Client: The target is the thioredoxin domain of dolichyl-diphosphooligosaccharide--protein glycosyltransferase subunit 3 from Schizosaccharomyces pombe. Its site mixes oily side chains with charged ones, so how can a 71-residue minibinder cover it without leaving buried polar groups unpaired?

Target: ADGVIQITGRLFHRIVNGKQDFTTVALFSADSSTMNCDVCRLIEPEFKALANSYKLKYGLDSGIRFTYADFGKNKNLFQDFSIESVPNFWIFKPKSIQAIHVDLSHGVTASHLAAIVEKHTG

Starting binder: MSWRQKRANYMSNMLRSIAKRMKDKKAKKRLENLARLFKKVSKTGDEKDLKRAFRFLSRLEKKDKYKEVLQ

Modelled complex:
């Protein structure tokens, strides 16, 4: 209901292999039950707010899908792609096999994340 | 590992996991064979073998037996 799609192994293979016609914005994070990640607690509500704002502004036709991968539920995925820290924020352009690794050192507010997404989507 | 090799390794692991749950012996073996091809690519980075692996996958994805487990 929040416009964020939970990543599964089956979904992710389609994303990384360029099978999607839309931009995928992927947040890699961890629940507090699996690790202590203060930045994860800050970015998660901002990410959900961002996803909801796109849904409200553009409806289902934004061309952007927001996805979330929890470390505890996706340990093999994190391992296979050498995702060694959380949070991580990646953008895949339509049909692209390349992940854009976003630098989050300058902030994780919804407005900052929106600016980053706009930069890579136009 | 290169991005190509990481993708291939991921495909190999995913396909082996699916194969473990398959009841149909022929389907199980086909998925295991495909996983081995992706594993080879994960070690070599060979682009031709990667393309061959994806062609094989694409053919399987069109068959009802594999469609639900591969989506």
């Amino acid at each position: 209901a929040d416009g964020v799609i939970q990543i599964t192994g089956r979904l992710f293979h389609r994303i990384v292999n360029g099978k999607q016609d839309f931009t995928t914005v992927a947040l890699f994070s961890a629940d507090s039950s699996t690790m202590n990640c203060d930045v994860c607690r800050l970015i998660e509500p901002e990410f959900k707010a961002l996803a909801n704002s796109y849904k409200l502004k553009y409806g289902l036709d934004s061309g952007i899908r927001f996805t979330y991968a929890d470390f505890g539920k996706n340990k093999n995925l994190f391992q296979d792609f050498s995702i060694e820290s959380v949070p991580n924020f990646w953008i895949f352009k339509p049909k692209s096999i390349q992940a854009i690794h976003v630098d989050l050192s300058h902030g994780v507010t919804a407005s900052h994340l929106a600016a980053i997404v706009e930069k890579h989507t136009g | 590992m290169s991005w190509r090799q990481k993708r291939a390794n991921y495909m190999s692991n995913m396909l082996r996991s699916i194969a473990k749950r398959m009841k149909d012996k022929k389907a199980k073996k086909r998925l295991e064979n495909l996983a081995r091809l992706f594993k080879k690519v994960s070690k070599t980075g060979d682009e031709k073998d990667l393309k061959r692996a994806f062609r094989f996958l694409s053919r399987l994805e069109k068959k009802d037996k594999y469609k639900e487990v591969l989506q």

Consultant: The structures and outcomes here are computed predictions, plausible but never checked by measurement. Initially, the binder's first helix makes most of the contacts. Its W3 lies against target F81, W90 and F92, and its Y10 against target F12, H13, L77, D80 and F81.

Client: What does R21->E do in that helix?

Consultant: It is predicted to improve binding. The arginine has no stable partner, whereas glutamate forms a salt bridge with target R10, probably turning repulsion into attraction. Binder I18 also settles against that arginine. This becomes the best design so far, and E21 carries forward.

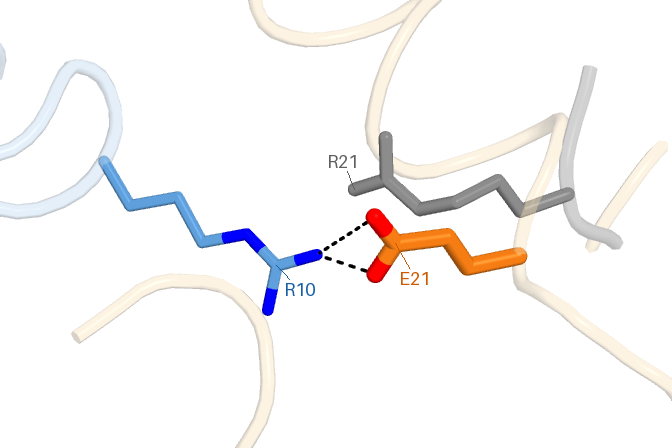
R21->E beside target R10, with the old side chain gray, the new one orange and target residues blue. Only one of the repeated predictions is pictured each time, with dashes for its possible hydrogen bonds; only those that persist from model to model count as bonds in the text.

Client: And W3->F, near the start of the helix?

Consultant: The prediction is impaired binding, so W3 stays. Phenylalanine still meets target F81 and W90 and adds target F92, I97 and A99, but it lacks tryptophan's ring NH. The lost hydrogen bond to the target's I97 backbone may outweigh the extra packing.

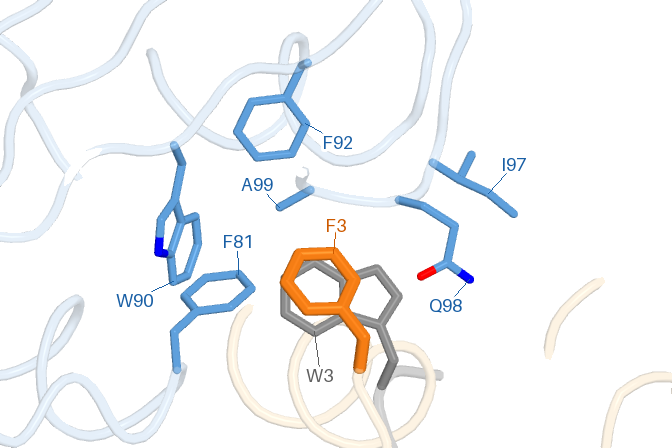
W3->F among target F81, W90, F92, I97 and A99.

Client: What about Y10->A + I18->A?

Consultant: This pair is predicted to impair binding. Tyrosine hydrogen-bonds to the backbone of target G9 and H13 and fills the space around target F12, L77 and F81; alanine reaches only target D80. Binder A18 still touches target R10. That points toward the missing ring, although the mutations are not separated.

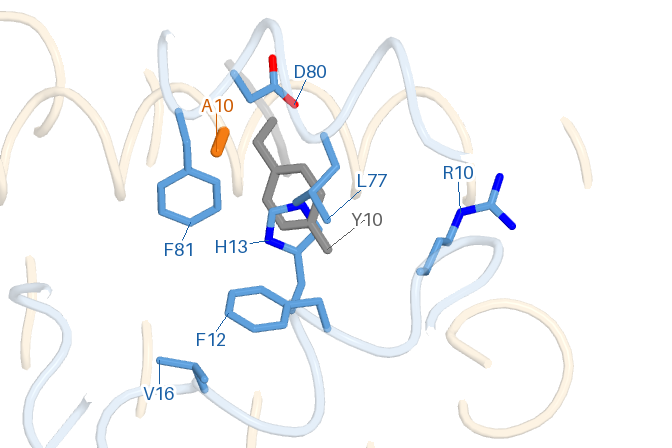
Y10->A with target F12, H13, L77, D80 and F81.

Client: How does E21->Q + L70->Y fare?

Consultant: It is expected to impair binding severely, and the binder cannot be placed reliably. Glutamine removes the charge that pairs with target R10. Binder L70, in the fourth helix, bonds to target H13 through its backbone, which a bulky ring might displace. Either could contribute.

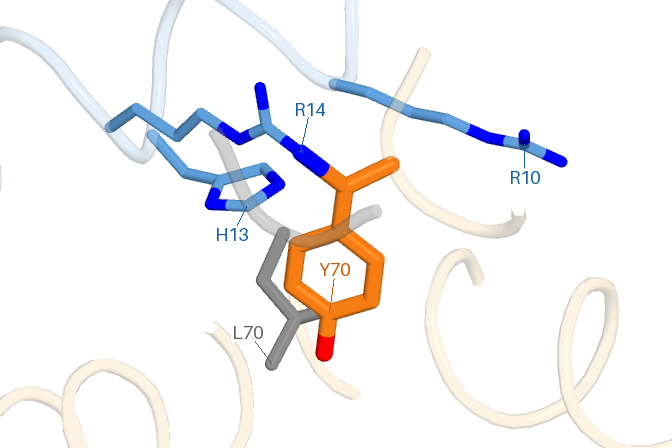
L70->Y near target R10, H13 and R14.

Client: And M11->N + L70->Q?

Consultant: Predicted binding is greatly impaired, with no dependable arrangement of the complex. In the best design so far, M11 rests on target H13 and the L70 backbone bonds to it. Making both side chains polar may loosen the fit around that histidine.

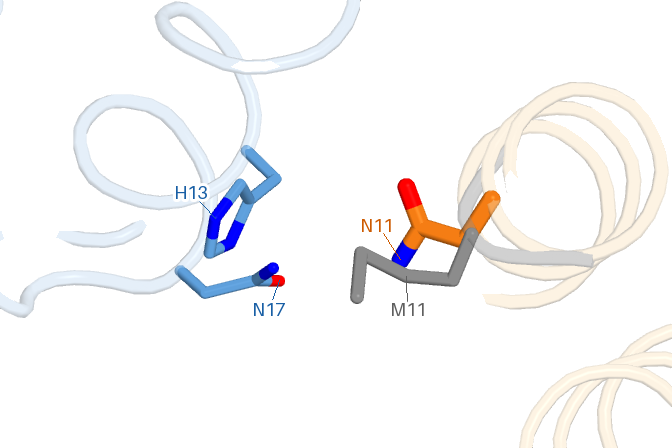
M11->N overlaid on the earlier pose, near target H13 and N17.

Client: What happens with W3->M + E21->R?

Consultant: Together they are predicted to impair binding sharply, leaving the binder's position uncertain. Methionine cannot supply tryptophan's hydrogen bond to target I97, and arginine puts positive charge back near target R10. The starting design forms a modelled interface with R21, so losing tryptophan probably matters.

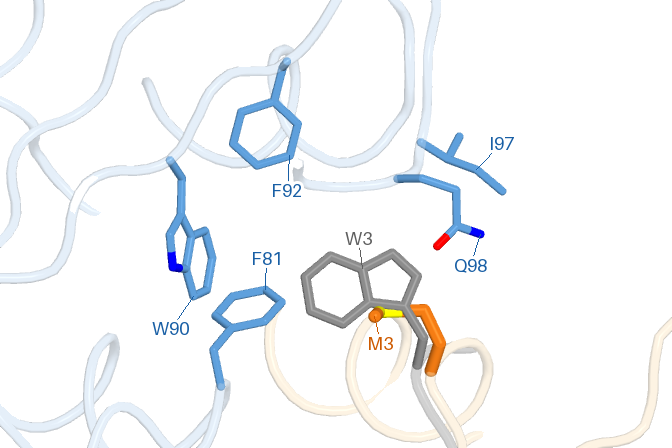
W3->M overlaid on the earlier pose, with target F81, W90, F92 and I97.

Client: What about N13->R + E61->Y?

Consultant: A large impairment of binding is predicted, and no trustworthy pose emerges. Binder N13 hydrogen-bonds to target D80, while binder E61, in the third helix, forms salt bridges with target R14 and K19. Tyrosine gives up that charge, and arginine may be too long for asparagine's place, despite the nearby acid.

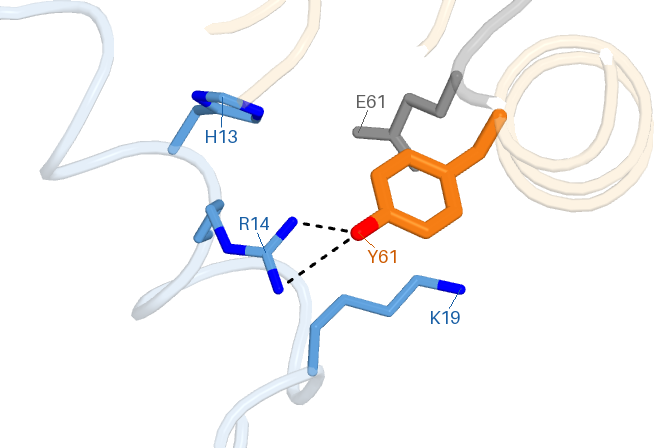
E61->Y beside target H13, R14 and K19.

Client: And R7->I + Q71->E?

Consultant: These are predicted to improve binding greatly. Isoleucine keeps arginine's contacts with target V16, F81 and I97 but drops its hydrogen bond to target N17. A compact hydrocarbon plausibly suits this oily patch better than a charged group, and binder W3 gains contact with target F92, I97 and Q98.

At the binder's tip, Q71 only grazes target R10 and E71 only grazes target R10 and R14, while the L70 backbone loses its bond to target H13. I7 seems the likelier cause, though E71 could add attraction. Both carry forward in the best design so far.

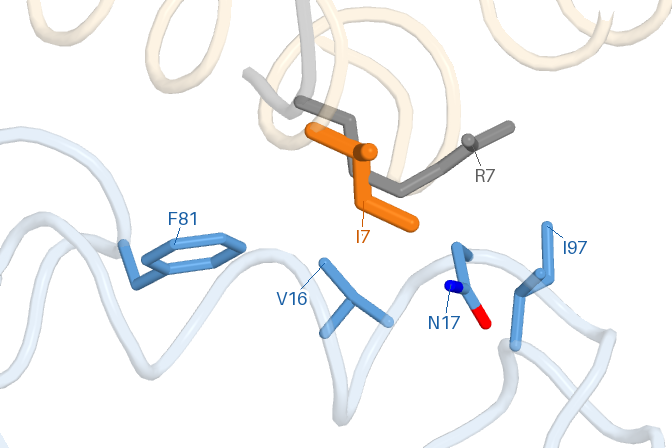
R7->I with target V16, N17, F81 and I97.

Client: From there, what does I7->M + M14->E do?

Consultant: It is predicted to impair binding heavily, and the complex has no clear geometry. Methionine is more flexible than isoleucine and may fit the oily patch less snugly. Binder M14 lies across target R10 and H13, where glutamate might pay more to shed water than it recovers from the nearby positive charge.

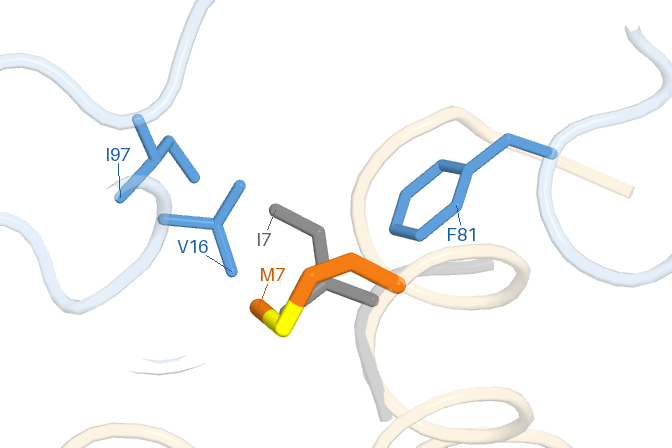
I7->M overlaid on the earlier pose, with target V16, F81 and I97.

Client: How about K67->L, in the fourth helix?

Consultant: Expect it to impair binding. Lysine merely brushes target R14, and leucine has no lasting contact, so the position itself explains little. The effect may be indirect: binder E61 loses its salt bridge to target R14, V69 its backbone bond to target R10, and W3 its packing against target I97.

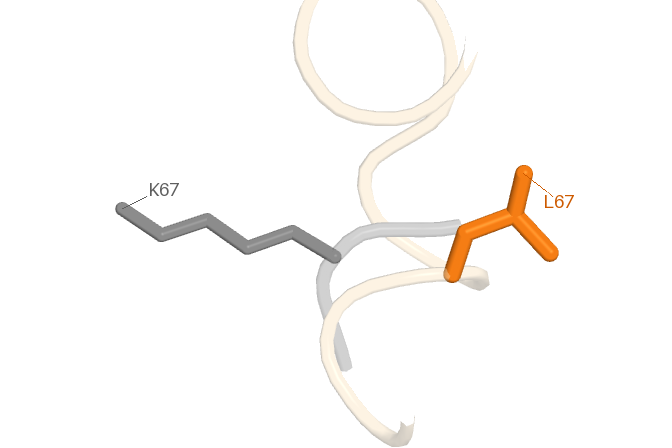
K67->L, with the old binder overlaid on the new pose.

Client: And M14->Y?

Consultant: This mutation is predicted to impair binding strongly. Tyrosine retains methionine's contacts with target R10 and H13 and also reaches target G9. Meanwhile, binder Y10 loses its packing there and its hydrogen bond to the target's H13 backbone. The new ring seems to crowd its neighbor one helical turn away.

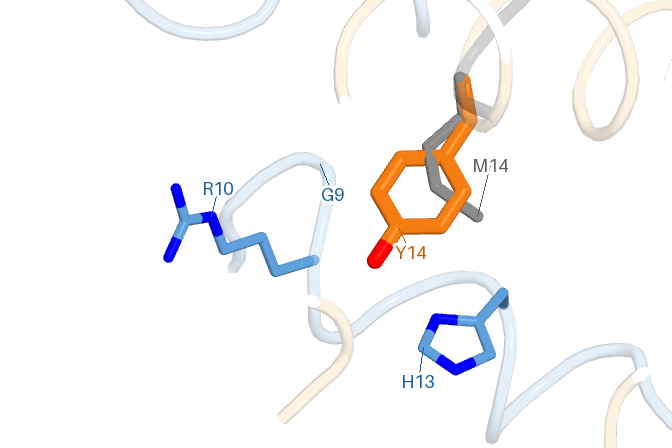
M14->Y against target G9, R10 and H13.

Client: What does E61->D change?

Consultant: Predicted binding is essentially unchanged. The shorter acid keeps the salt bridge with target R14 and loses the hydrogen bond to target H13, which bonds to the binder's L70 backbone instead. Charge may count for more than length here. E61 stays.

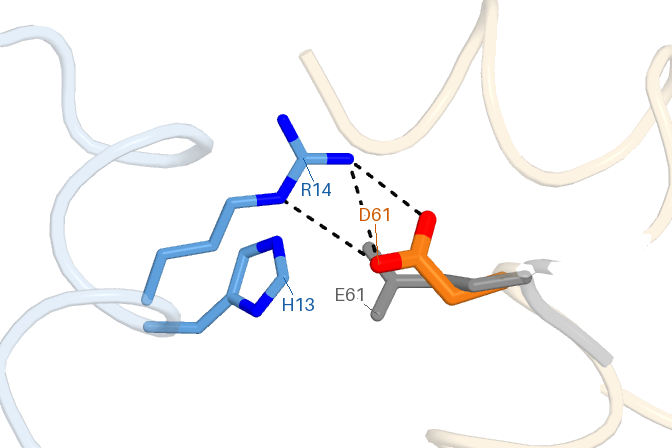
E61->D beside target H13 and R14.

Client: And I7->Y?

Consultant: Modelled binding is markedly impaired. Tyrosine still touches target F81 and I97 but trades packing against target V16 for a hydrogen bond to its backbone. Binder W3 stops packing against target I97, and binder Y10 loses hold of target G9. The ring is probably too bulky to fit between them.

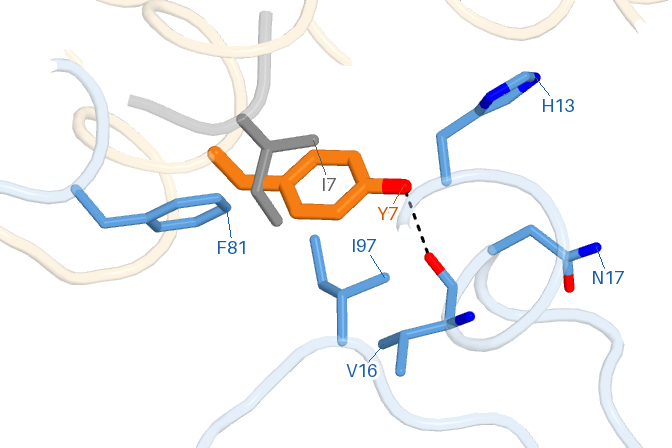
I7->Y among target V16, N17, F81 and I97.

Client: What about M14->F + E21->D?

Consultant: The pair is predicted to impair binding substantially. Phenylalanine, like tyrosine, reaches target G9 and costs binder Y10 the same contacts, suggesting the trouble lies with the ring rather than the hydroxyl. Aspartate seems too short for glutamate's salt bridge with target R10, and binder I18 also leaves that arginine.

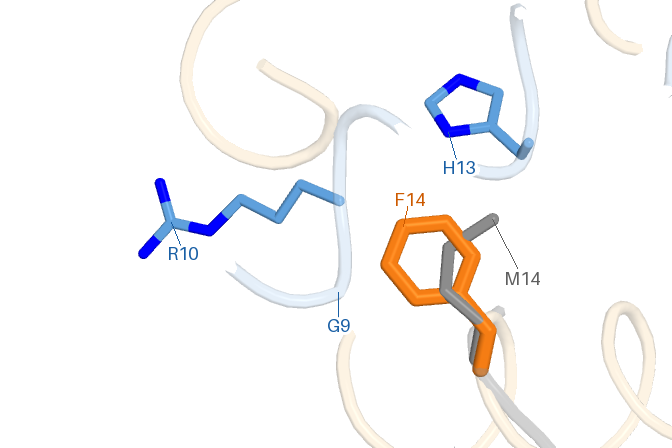
M14->F against target G9, R10 and H13.

Client: How does Y10->D fare?

Consultant: Binding is expected to be badly impaired, and no reliable placement remains. Aspartate lacks the ring that rests against target F12, L77 and F81, and it would bring a negative charge near target D80. Both probably count against it.

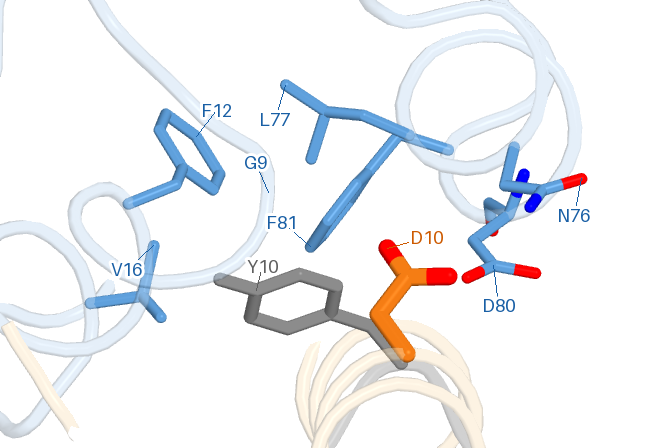
Y10->D overlaid on the earlier pose, with target F12, L77, D80 and F81.

Client: And Y10->G?

Consultant: This too is predicted to impair binding greatly, with no added charge to blame. Glycine only skims target D80 and F81, and tyrosine's bonds to the target backbone disappear. Binder W3 and K6 also leave target F81. An unfilled pocket and a floppier helix are plausible causes.

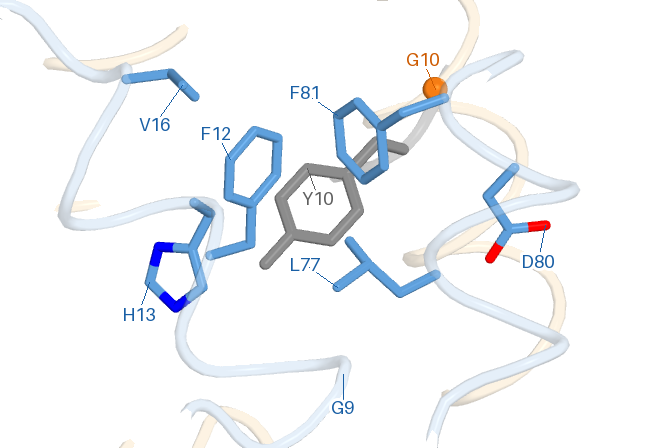
Y10->G with target G9, F12, H13, D80 and F81.

Client: What about Y10->S + V69->A?

Consultant: The prediction is severely impaired binding. Serine hydrogen-bonds to target H13 and D80 but misses target G9, F12 and L77, so a hydroxyl apparently cannot stand in for the whole tyrosine. Binder A69 keeps valine's backbone bond to target R10, while binder E21 loses its salt bridge. The other Y10 variants make serine the likelier cause.

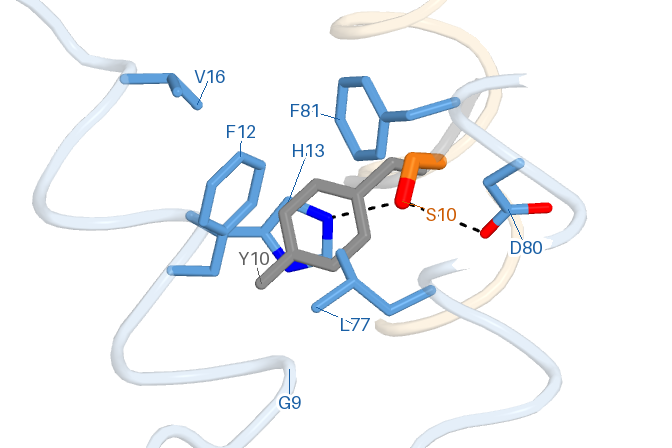
Y10->S with target G9, F12, H13, L77 and D80.

Client: Which design ranks highest overall?

Consultant: The one carrying R7->I + R21->E + Q71->E, which is predicted to bind far better than the start.

Its sequence: MSWRQKIANYMSNMLRSIAKEMKDKKAKKRLENLARLFKKVSKTGDEKDLKRAFRFLSRLEKKDKYKEVLE

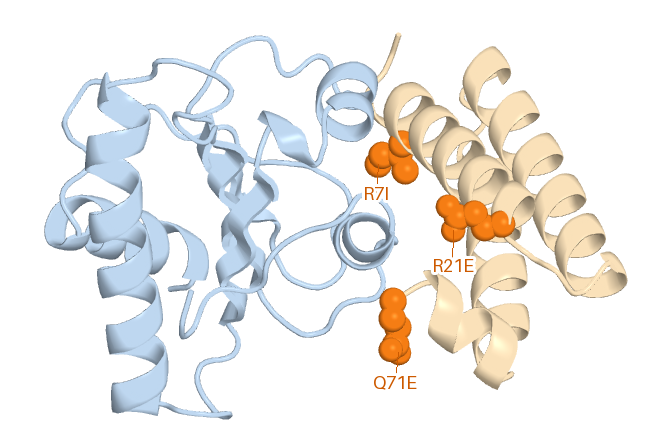
The whole final complex, with the target pale blue, the binder pale orange and side chains that differ from the start as orange spheres.

Client: So what does this target want from a binder?

Consultant: The predictions favor a helix anchored by W3 and Y10, whose rings both pack and hydrogen-bond to the target backbone. Beside them belong moderately sized nonpolar residues: I7 against target V16, F81 and I97, and M14 across target R10 and H13.

Around that core, they favor acids facing the target's arginines: glutamate at binder position 21 for target R10, and either acid at binder position 61 for target R14. Binder K67 is worth keeping, as are M11, N13 and L70, though those three change only in pairs. On the binder, avoid aromatic rings at 7 or 14, small or acidic residues at 10, positive charge at 21, and replacing the tryptophan at 3.